# Designing a minibinder against a tail assembly chaperone

The target is a tail assembly chaperone from a marine sediment metagenome.

Target sequence: MADKPIVYDLDVLRPVPEYVLLAGKKIDISFIPSGVAIDLMGVRQQMDELVDTPEKLDKIKEGGEEALKSFQLSAEMCAKITECQYKEMDKEWLLKNTNVAQLQRLIKHITDAIFRSIESTEGEPGKN

Starting binder: MSKKEEAKELEEEMEEMYEEMYEIIEFMESSGSSSSDKRAEIPSLLFDYLYTREEAKELKKELKS

The two are predicted to dock like this:
């Protein structure tokens, strides 16, 4: 009955934990360690570069290879979070054990958490 | 509703997603990448677009068989 207490961490910019249930496992998406965040921004930049100009967007209309690249980037991005918490949940595992809707929802939740973290940590003078 | 009409609806949804991505990209180019909230929507829109395209292709494939 006494559920696990909510631990209030007074460290600045630490949010309340947020979990996603996937394959019976709880994945924390609310706090992204700095090393993982740096990697995720690199993967996110690769995804942004797929369609960052009108010319690239036109290529998506015609290319099946771009569709595959988008799926691979999606799974790679998600694996950066899941593999850190559960070693078996790597990119290939995600592609085999989840569907597109699950990955899309997971990506959205992870992306939202990253942008909340970035906006909170703009570290110019006066933002400490 | 027929499979032909379903495929047409999916293609219309694809056109809307494509136009939305196009508008976001043009906005970022004209404003110098100022809107981080809008940029965050592009991966989801792209994924939805590609998924919807595969569904439409399957429906059209069934119509041709």
């Amino acid at each position: 009955m006494a559920d696990k207490p909510i631990v209030y961490d007074l460290d600045v910019l630490r949010p309340v934990p947020e979990y996603v249930l996937l394959a019976g496992k709880k994945i924390d998406i609310s706090f992204i360690p700095s090393g993982v965040a740096i990697d995720l921004m690199g993967v996110r930049q690769q995804m942004d570069e797929l369609v960052d100009t009108p010319e690239k967007l036109d290529k998506i209309k015609e290319g099946g290879e771009e569709a595959l690249k988008s799926f691979q980037l999606s799974a790679e991005m998600c694996a950066k979070i899941t593999e850190c918490q559960y070693k078996e949940m790597d990119k290939e595992w995600l592609l085999k054990n989840t569907n597109v809707a699950q990955l899309q929802r997971l990506i959205k939740h992870i992306t939202d958490a990253i942008f909340r973290s970035i906006e909170s940590t703009e570290g110019e003078p006066g933002k400490n | 509703m027929s499979k032909k009409e379903e495929a047409k609806e999916l293609e219309e949804e694809m056109e809307e997603m494509y136009e939305e991505m196009y508008e976001i990209i043009e906005f970022m180019e004209s404003s110098g990448s100022s809107s981080s909230d809008k940029r965050a929507e592009i991966p989801s829109l792209l994924f939805d677009y590609l998924y919807t395209r595969e569904e439409a292709k399957e429906l059209k494939k069934e119509l041709k068989s």

Nothing here is measured: all structures and effects on binding are computed predictions.

## 1. Ala40Arg

Ala40, on the binder's second helix, rests against target Phe115. What does a long, positively charged arginine do here?

Result: Predicted affinity is about the same, so the starting design remains the incumbent, the best so far. Arg40 still touches target Phe115, while binder Leu46 and Tyr49 lose their respective contacts with target Val51 and Ile60.

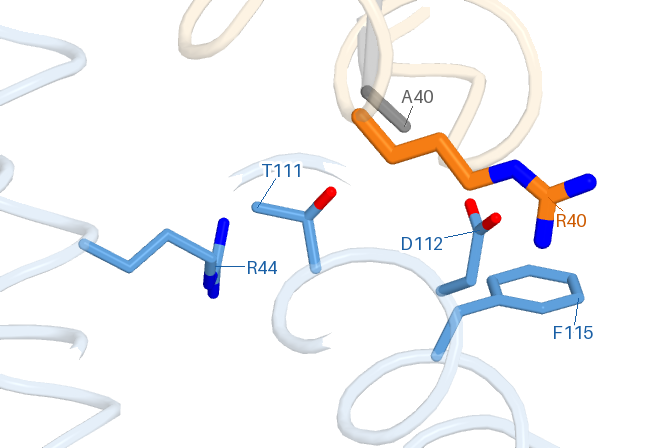
Ala40Arg, with the old side chain in gray, the new in orange, and target Arg44, Thr111, Asp112 and Phe115 in blue. In every panel, a dashed line is a polar contact in that particular model; the text counts only contacts that most of the models share.

## 2. Tyr18Lys/Pro43Glu/Leu46His

Binder Tyr18 lies against target Leu57 and Lys61 and hydrogen-bonds to Asp58. Binder Pro43 grazes target Met47 and Asp48, and Leu46 meets target Val51 and Ile60. How do charged or polar replacements fare?

Result: The candidate is predicted to bind worse, with no reliable placement on the target. Losing hydrophobic contact is a plausible cause, though no single mutation can be blamed.

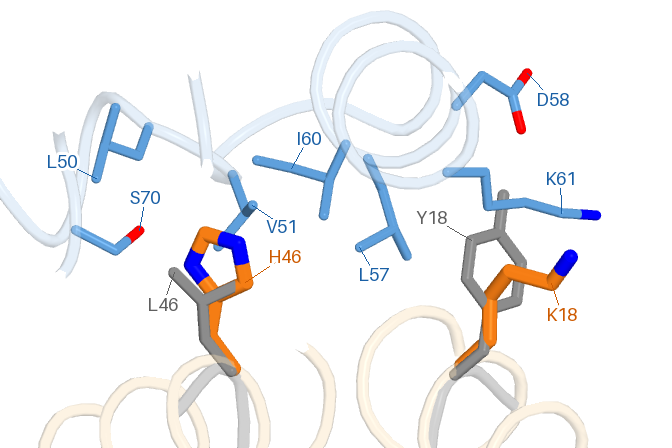
Tyr18Lys and Leu46His, overlaid on the incumbent's pose near target Val51, Leu57, Ile60 and Lys61.

## 3. Tyr18Phe/Ile25Val/Tyr51Phe

Binder Tyr18 hydrogen-bonds to target Asp58, Ile25 touches target Val51, Thr53, Pro54 and Leu57, and Tyr51 touches target Val100. What follows from removing both hydroxyls and shortening the isoleucine?

Result: These mutations are expected to enhance affinity and are carried forward. Phe18 keeps its packing without the hydrogen bond, Val25 gives up only target Val51, and Phe51 adds target Gln104. Nonpolar contact may matter more here than that bond.

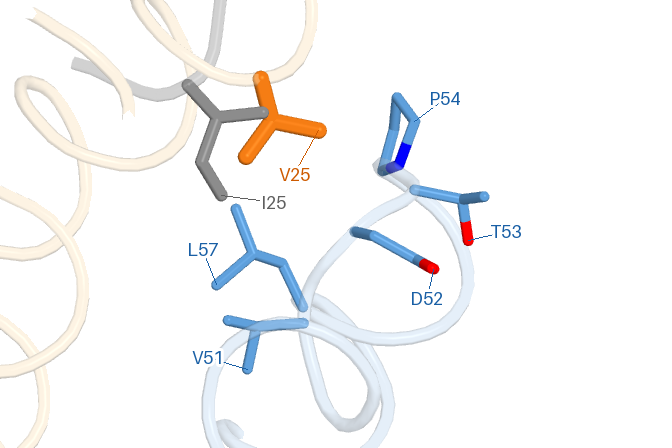
Ile25Val beside target Val51, Thr53, Pro54 and Leu57.

## 4. Met21Thr/Ser44Ile

Binder Met21 leans on target Leu57, while Ser44 only brushes target Lys108. What happens when the first helix gives up a hydrophobic side chain and the second gains one?

Result: Predicted binding is far worse, and the binder has no dependable docked position. Threonine may be too short and polar to cover target Leu57, though the isoleucine could also contribute.

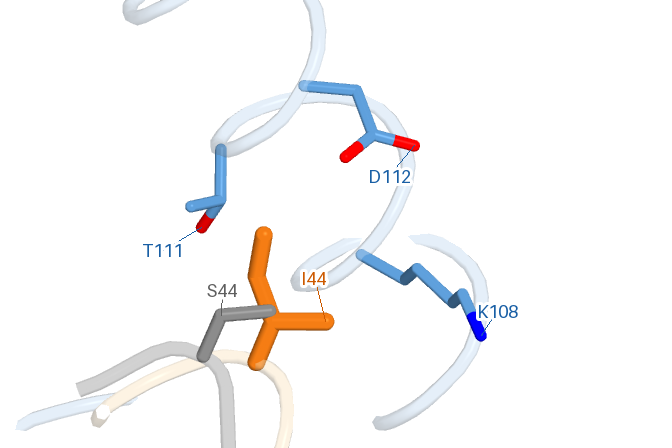
Ser44Ile near target Lys108, Thr111 and Asp112.

## 5. Tyr22Trp/Arg53Leu

Binder Tyr22 covers target Pro54 and Leu57, and Arg53 hydrogen-bonds to the target backbone at Ile60 and Lys61. How do a larger ring and a nonpolar chain compare?

Result: The pair is expected to reduce affinity greatly, and the complex becomes uncertain. Leucine's side chain cannot make those hydrogen bonds, and tryptophan may crowd its site.

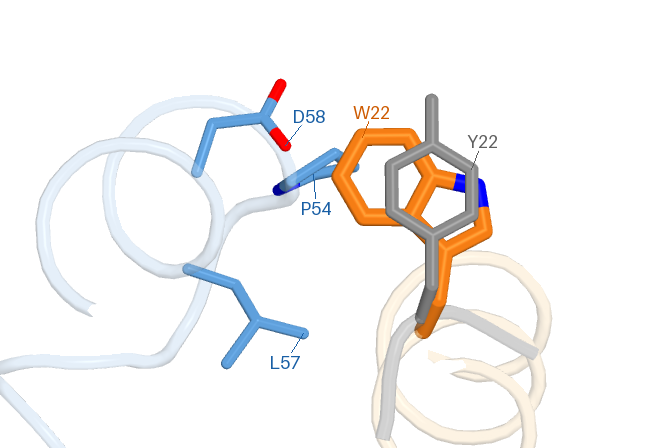
Tyr22Trp with target Pro54, Leu57 and Asp58.

## 6. Val25Thr

Binder Val25 sits against target Thr53, Pro54 and Leu57. Threonine has nearly the same shape, with a hydroxyl replacing a methyl. Does the difference matter?

Result: This candidate is predicted to bind worse and cannot be placed reliably. Because size hardly changes, the likely cause is polarity: burying a hydroxyl against proline and leucine removes its water without supplying a new partner.

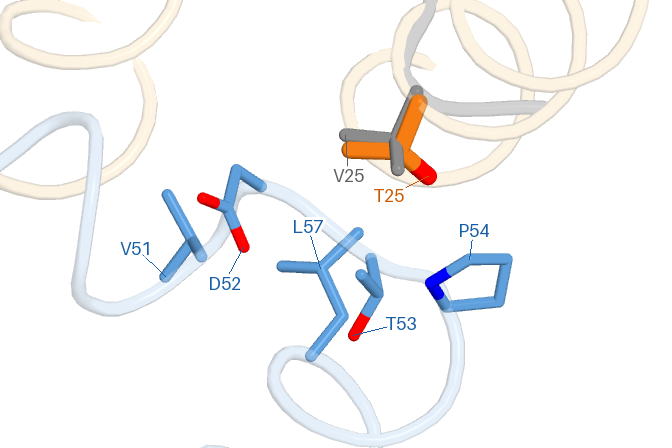
Val25Thr, overlaid on the incumbent's pose beside target Thr53, Pro54 and Leu57.

## 7. Glu29Trp/Ile42Val/Phe47Tyr/Arg53Lys

Binder Glu29 touches target Pro54, Ile42 skims target Asp48 and Val51, and Phe47 meets target Met47, Ser74 and Ile107. Arg53 bonds to the target backbone. What comes of a new tryptophan and three conservative swaps?

Result: Together they are expected to reduce affinity. No trustworthy arrangement emerges, so contacts cannot reveal which mutation is responsible.

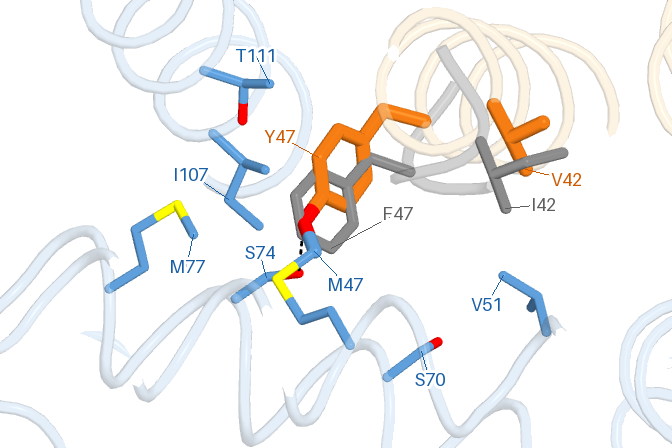
Phe47Tyr and Ile42Val among target Met47, Val51, Ser74 and Ile107.

## 8. Ser36Glu/Pro43Leu

Binder Ser36 has no consistent partner, and Pro43 now touches target Arg44. How do an acid and a leucine fare early in the second helix?

Result: The candidate is predicted to bind better and becomes the incumbent. Glu36 forms a salt bridge with target Arg44, Leu43 contacts target Arg44 and Met47, and binder Ile42 settles against target Val51. Charge pairing, added packing and removal of a helix-straining proline could each help.

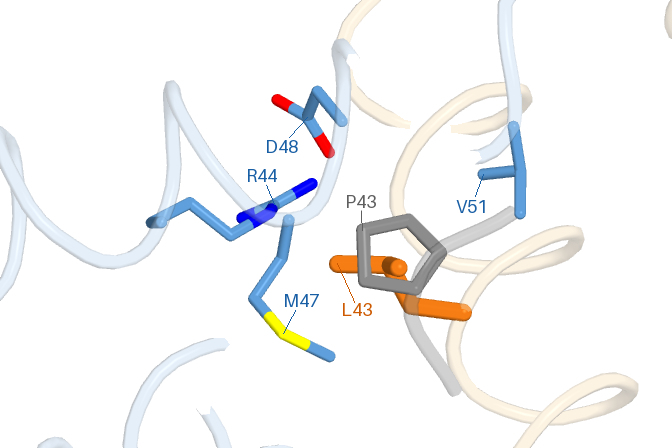
Pro43Leu beside target Arg44, Met47, Asp48 and Val51.

## 9. Glu15Lys/Met21Phe

Binder Glu15 makes a salt bridge with target Lys61, and Met21 touches target Leu57. What is the effect of reversing the charge and adding a ring?

Result: Much worse binding is predicted, without a well-defined complex. Lys15 may repel target Lys61, and rigid phenylalanine may fit less easily than flexible methionine.

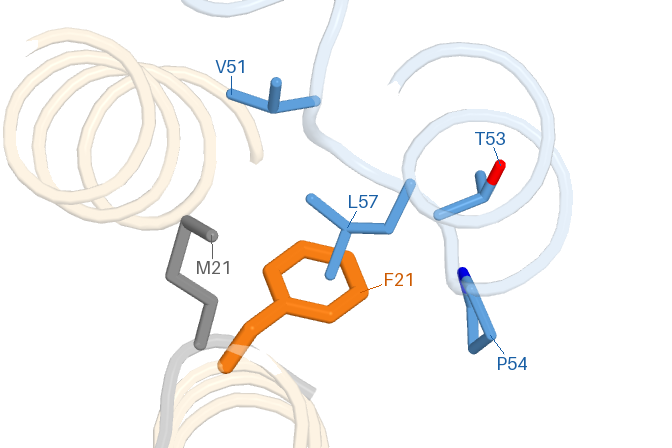
Met21Phe, overlaid on the incumbent's pose near target Val51, Thr53, Pro54 and Leu57.

## 10. Glu41Lys

Binder Glu41, on the second helix, makes no lasting contact with the target. Does reversing this charge matter?

Result: Expected affinity is essentially unchanged, and the incumbent stays. Lys41 also finds no partner, which probably explains the tolerance. The bridge from binder Glu15 to target Lys61 disappears at no evident cost.

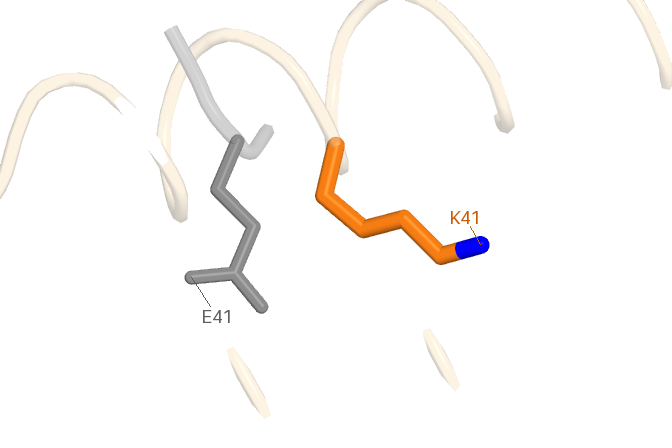
Glu41Lys, with no target residue close enough to draw.

## 11. Glu36Asp

Binder Glu36 pairs with target Arg44. How does the same charge behave on a side chain one carbon shorter?

Result: The mutation is expected to reduce affinity. A backbone hydrogen bond with target Arg44 replaces the salt bridge, and binder Glu15 loses its bridge to target Lys61. Aspartate apparently lacks the reach this site needs.

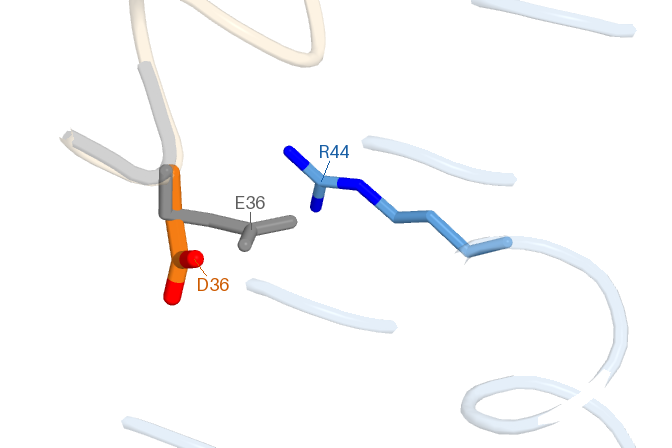
Glu36Asp beside target Arg44, with the earlier binder overlaid on the new pose.

## 12. Tyr22Leu/Glu29Tyr/Leu43Asp/Arg53Phe

Binder Tyr22 covers target Pro54 and Leu57, and Glu29 grazes target Thr53 and Pro54. Leu43 rests on target Arg44 and Met47, while Arg53 bonds to the backbone of target Ile60. What if all four change character?

Result: The candidate is predicted to bind far worse, and its position is unresolved. Possible causes include losing the tyrosine ring, placing a charge against target Met47 and removing the hydrogen-bond donor at binder position 53.

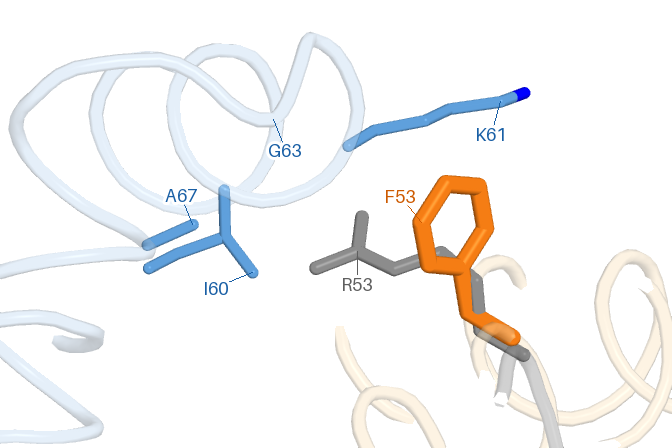
Arg53Phe, overlaid on the incumbent's pose near target Ile60, Lys61, Gly63 and Ala67.

## 13. Glu9Ala/Phe18Met/Phe47Gln/Arg53Gln

Binder Glu9 has no regular partner, Phe18 touches target Leu57 and Lys61, and Phe47 touches target Met47 and Ile107. Arg53 bonds to the backbone of target Ile60. What follows from removing two rings and two charges?

Result: This set is expected to enhance affinity and is kept. The binder shifts, bringing Gln47 against target Phe71, Asn99 and Val100, with a hydrogen bond to the Val100 backbone. Gln53 bonds to the target backbone at Ile60 and Gly64, Met18 retains the ring's partners, and Ala9 stays unengaged.

Binder Tyr22 and Glu36 gain hydrogen bonds to target Asp58 and Gln104, respectively, while Ala40 leaves target Phe115 and the binder's Glu15 bridge is lost. The new hydrogen bonds may outweigh the losses, but credit belongs to the whole set.

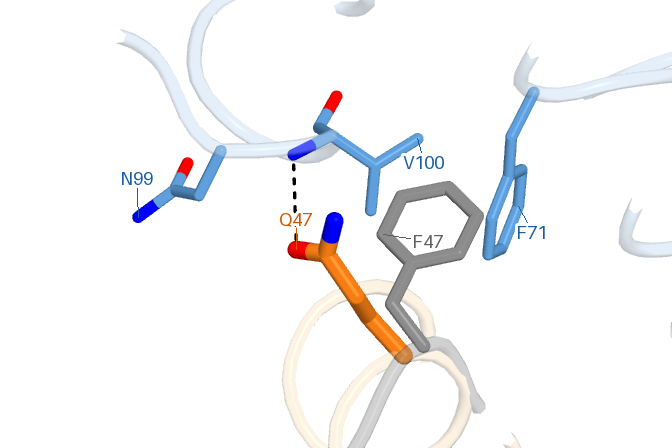
Phe47Gln with target Phe71, Asn99 and Val100, the earlier binder overlaid on the new pose.

## 14. Ile42Phe/Leu46Pro

Binder Ile42 and Leu46 both touch target Val51, and Leu46 also reaches target Ile60 and Phe71. How do a ring and a proline fare here?

Result: A large reduction in affinity is expected, with no convincing docked structure. Proline probably disrupts the helix while removing leucine's packing, and phenylalanine may add crowding.

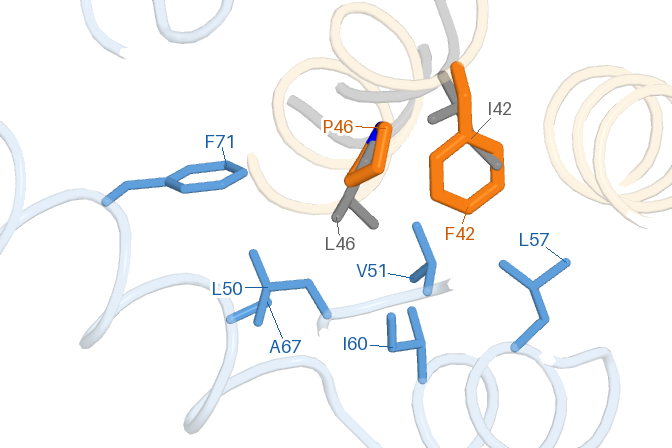
Leu46Pro and Ile42Phe, overlaid on the incumbent's pose near target Val51, Ile60 and Phe71.

## 15. Leu50Val

Binder Leu50 lies against target Gly64, Ala67, Leu68 and Phe71. What does a smaller hydrophobic side chain do?

Result: The candidate is predicted to bind better and takes over as incumbent. Val50 keeps all those partners except Ala67. Farther away, binder Arg39 trades packing on target Asp48 for packing and a backbone hydrogen bond with target Arg44, despite their like charges, and Glu36 loses its bond to target Gln104. Valine may let the helix seat more comfortably.

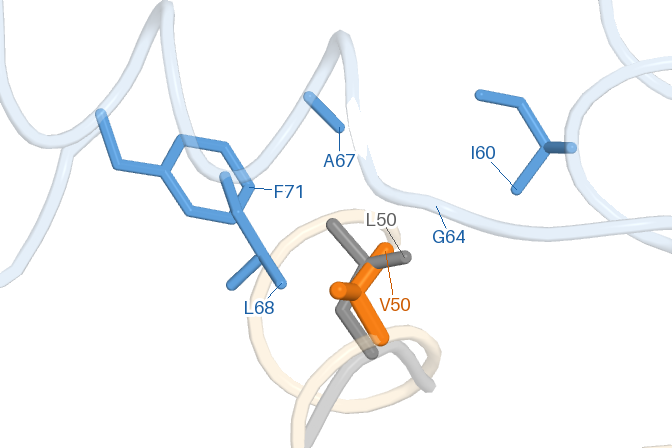
Leu50Val among target Ile60, Gly64, Ala67, Leu68 and Phe71.

## 16. Tyr22Arg/Glu29Asp/Arg39Leu/Tyr49His

Binder Tyr22 engages target Pro54, Leu57 and Asp58, while Glu29 skims target residues 52 to 54. Arg39 bridges to target Asp48 and hydrogen-bonds with target Arg44 and Gln104, and Tyr49 covers target Ile60 and Lys61. How does replacing all four turn out?

Result: Predicted binding is much worse, and the binder's placement is doubtful. Losing the arginine's polar network and both tyrosines' packing is a likely explanation.

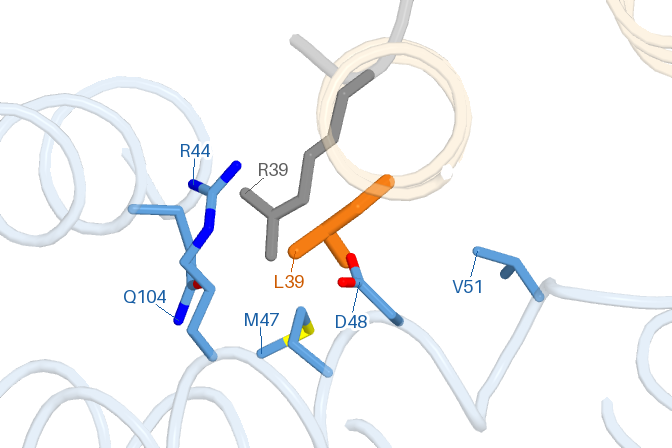
Arg39Leu, overlaid on the incumbent's pose near target Arg44, Asp48 and Gln104.

## 17. Ala40Arg/Lys61Ala

Binder Ala40 now lightly touches target Ala101 and Arg105, and the binder's own Lys61 has no stable partner. What does arginine do in this setting, alongside removal of the lysine?

Result: The pair is expected to reduce affinity. Ala61 remains unengaged, but Arg40 approaches the positive charge of target Arg105, which loses its salt bridge to binder Asp37 and its backbone hydrogen bond with binder Glu36. Repulsion is the likely cause. The same mutation is neutral in candidate 1, where it faces target Phe115, suggesting that its effect depends on the pose.

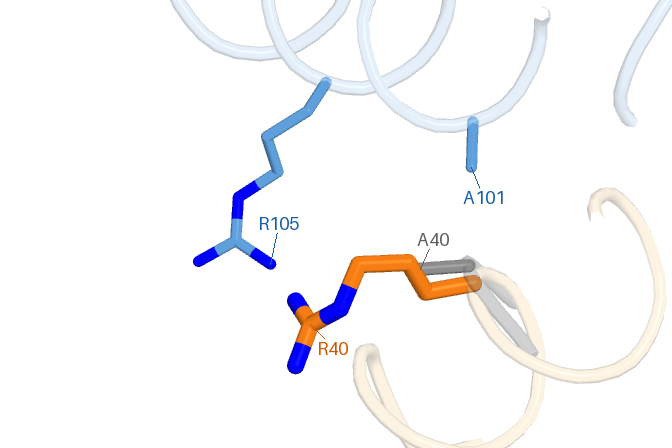
Ala40Arg beside target Ala101 and Arg105.

## The final design and its lessons

Candidate 15 is the overall best and is predicted to bind far better than the start. It accumulates the changes from candidates 3, 8, 13 and 15: Glu9Ala/Tyr18Met/Ile25Val/Ser36Glu/Pro43Leu/Phe47Gln/Leu50Val/Tyr51Phe/Arg53Gln.

Final binder: MSKKEEAKALEEEMEEMMEEMYEIVEFMESSGSSSEDKRAEILSLLQDYVFTQEEAKELKKELKS

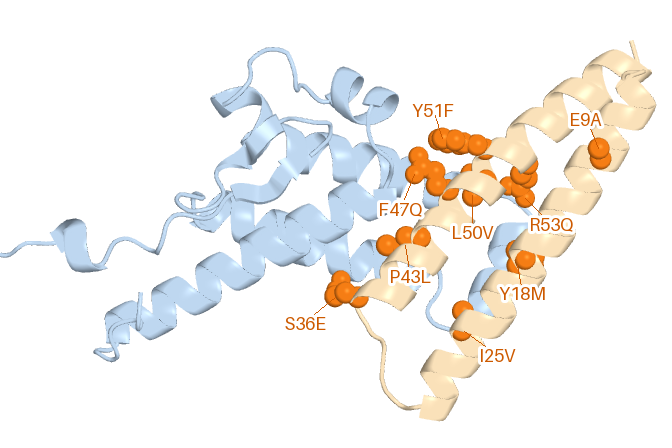
The final complex, with the target in pale blue, the binder in pale orange and side chains that differ from the start as orange spheres.

On the binder's first helix, the predictions favor a largely nonpolar face of Met18, Met21, Tyr22 and Val25 around target Leu57. On the second, they favor hydrophobic Ile42, Leu43, Leu46 and Tyr49 across target Met47, Val51 and Ile60, with a compact Val50 and an aromatic Phe51 against target Leu68 and Phe71.

The favored polar residues have specific partners. Binder Glu36 reaches target Arg44 and Arg105, Asp37 pairs with target Arg105, and Arg39 pairs with target Asp48. Glutamines at binder positions 47 and 53 hydrogen-bond to the target backbone. Single mutations support the choices at binder positions 25, 36 and 50, while the rest are inferred from contacts and grouped changes.

The predictions disfavor a hydroxyl at binder position 25 and a shortened acid at 36. Less directly, they argue against proline at 46, nonpolar side chains at 39 or 53, replacing binder Met21 or Tyr22, and adding positive charge beside target Arg105.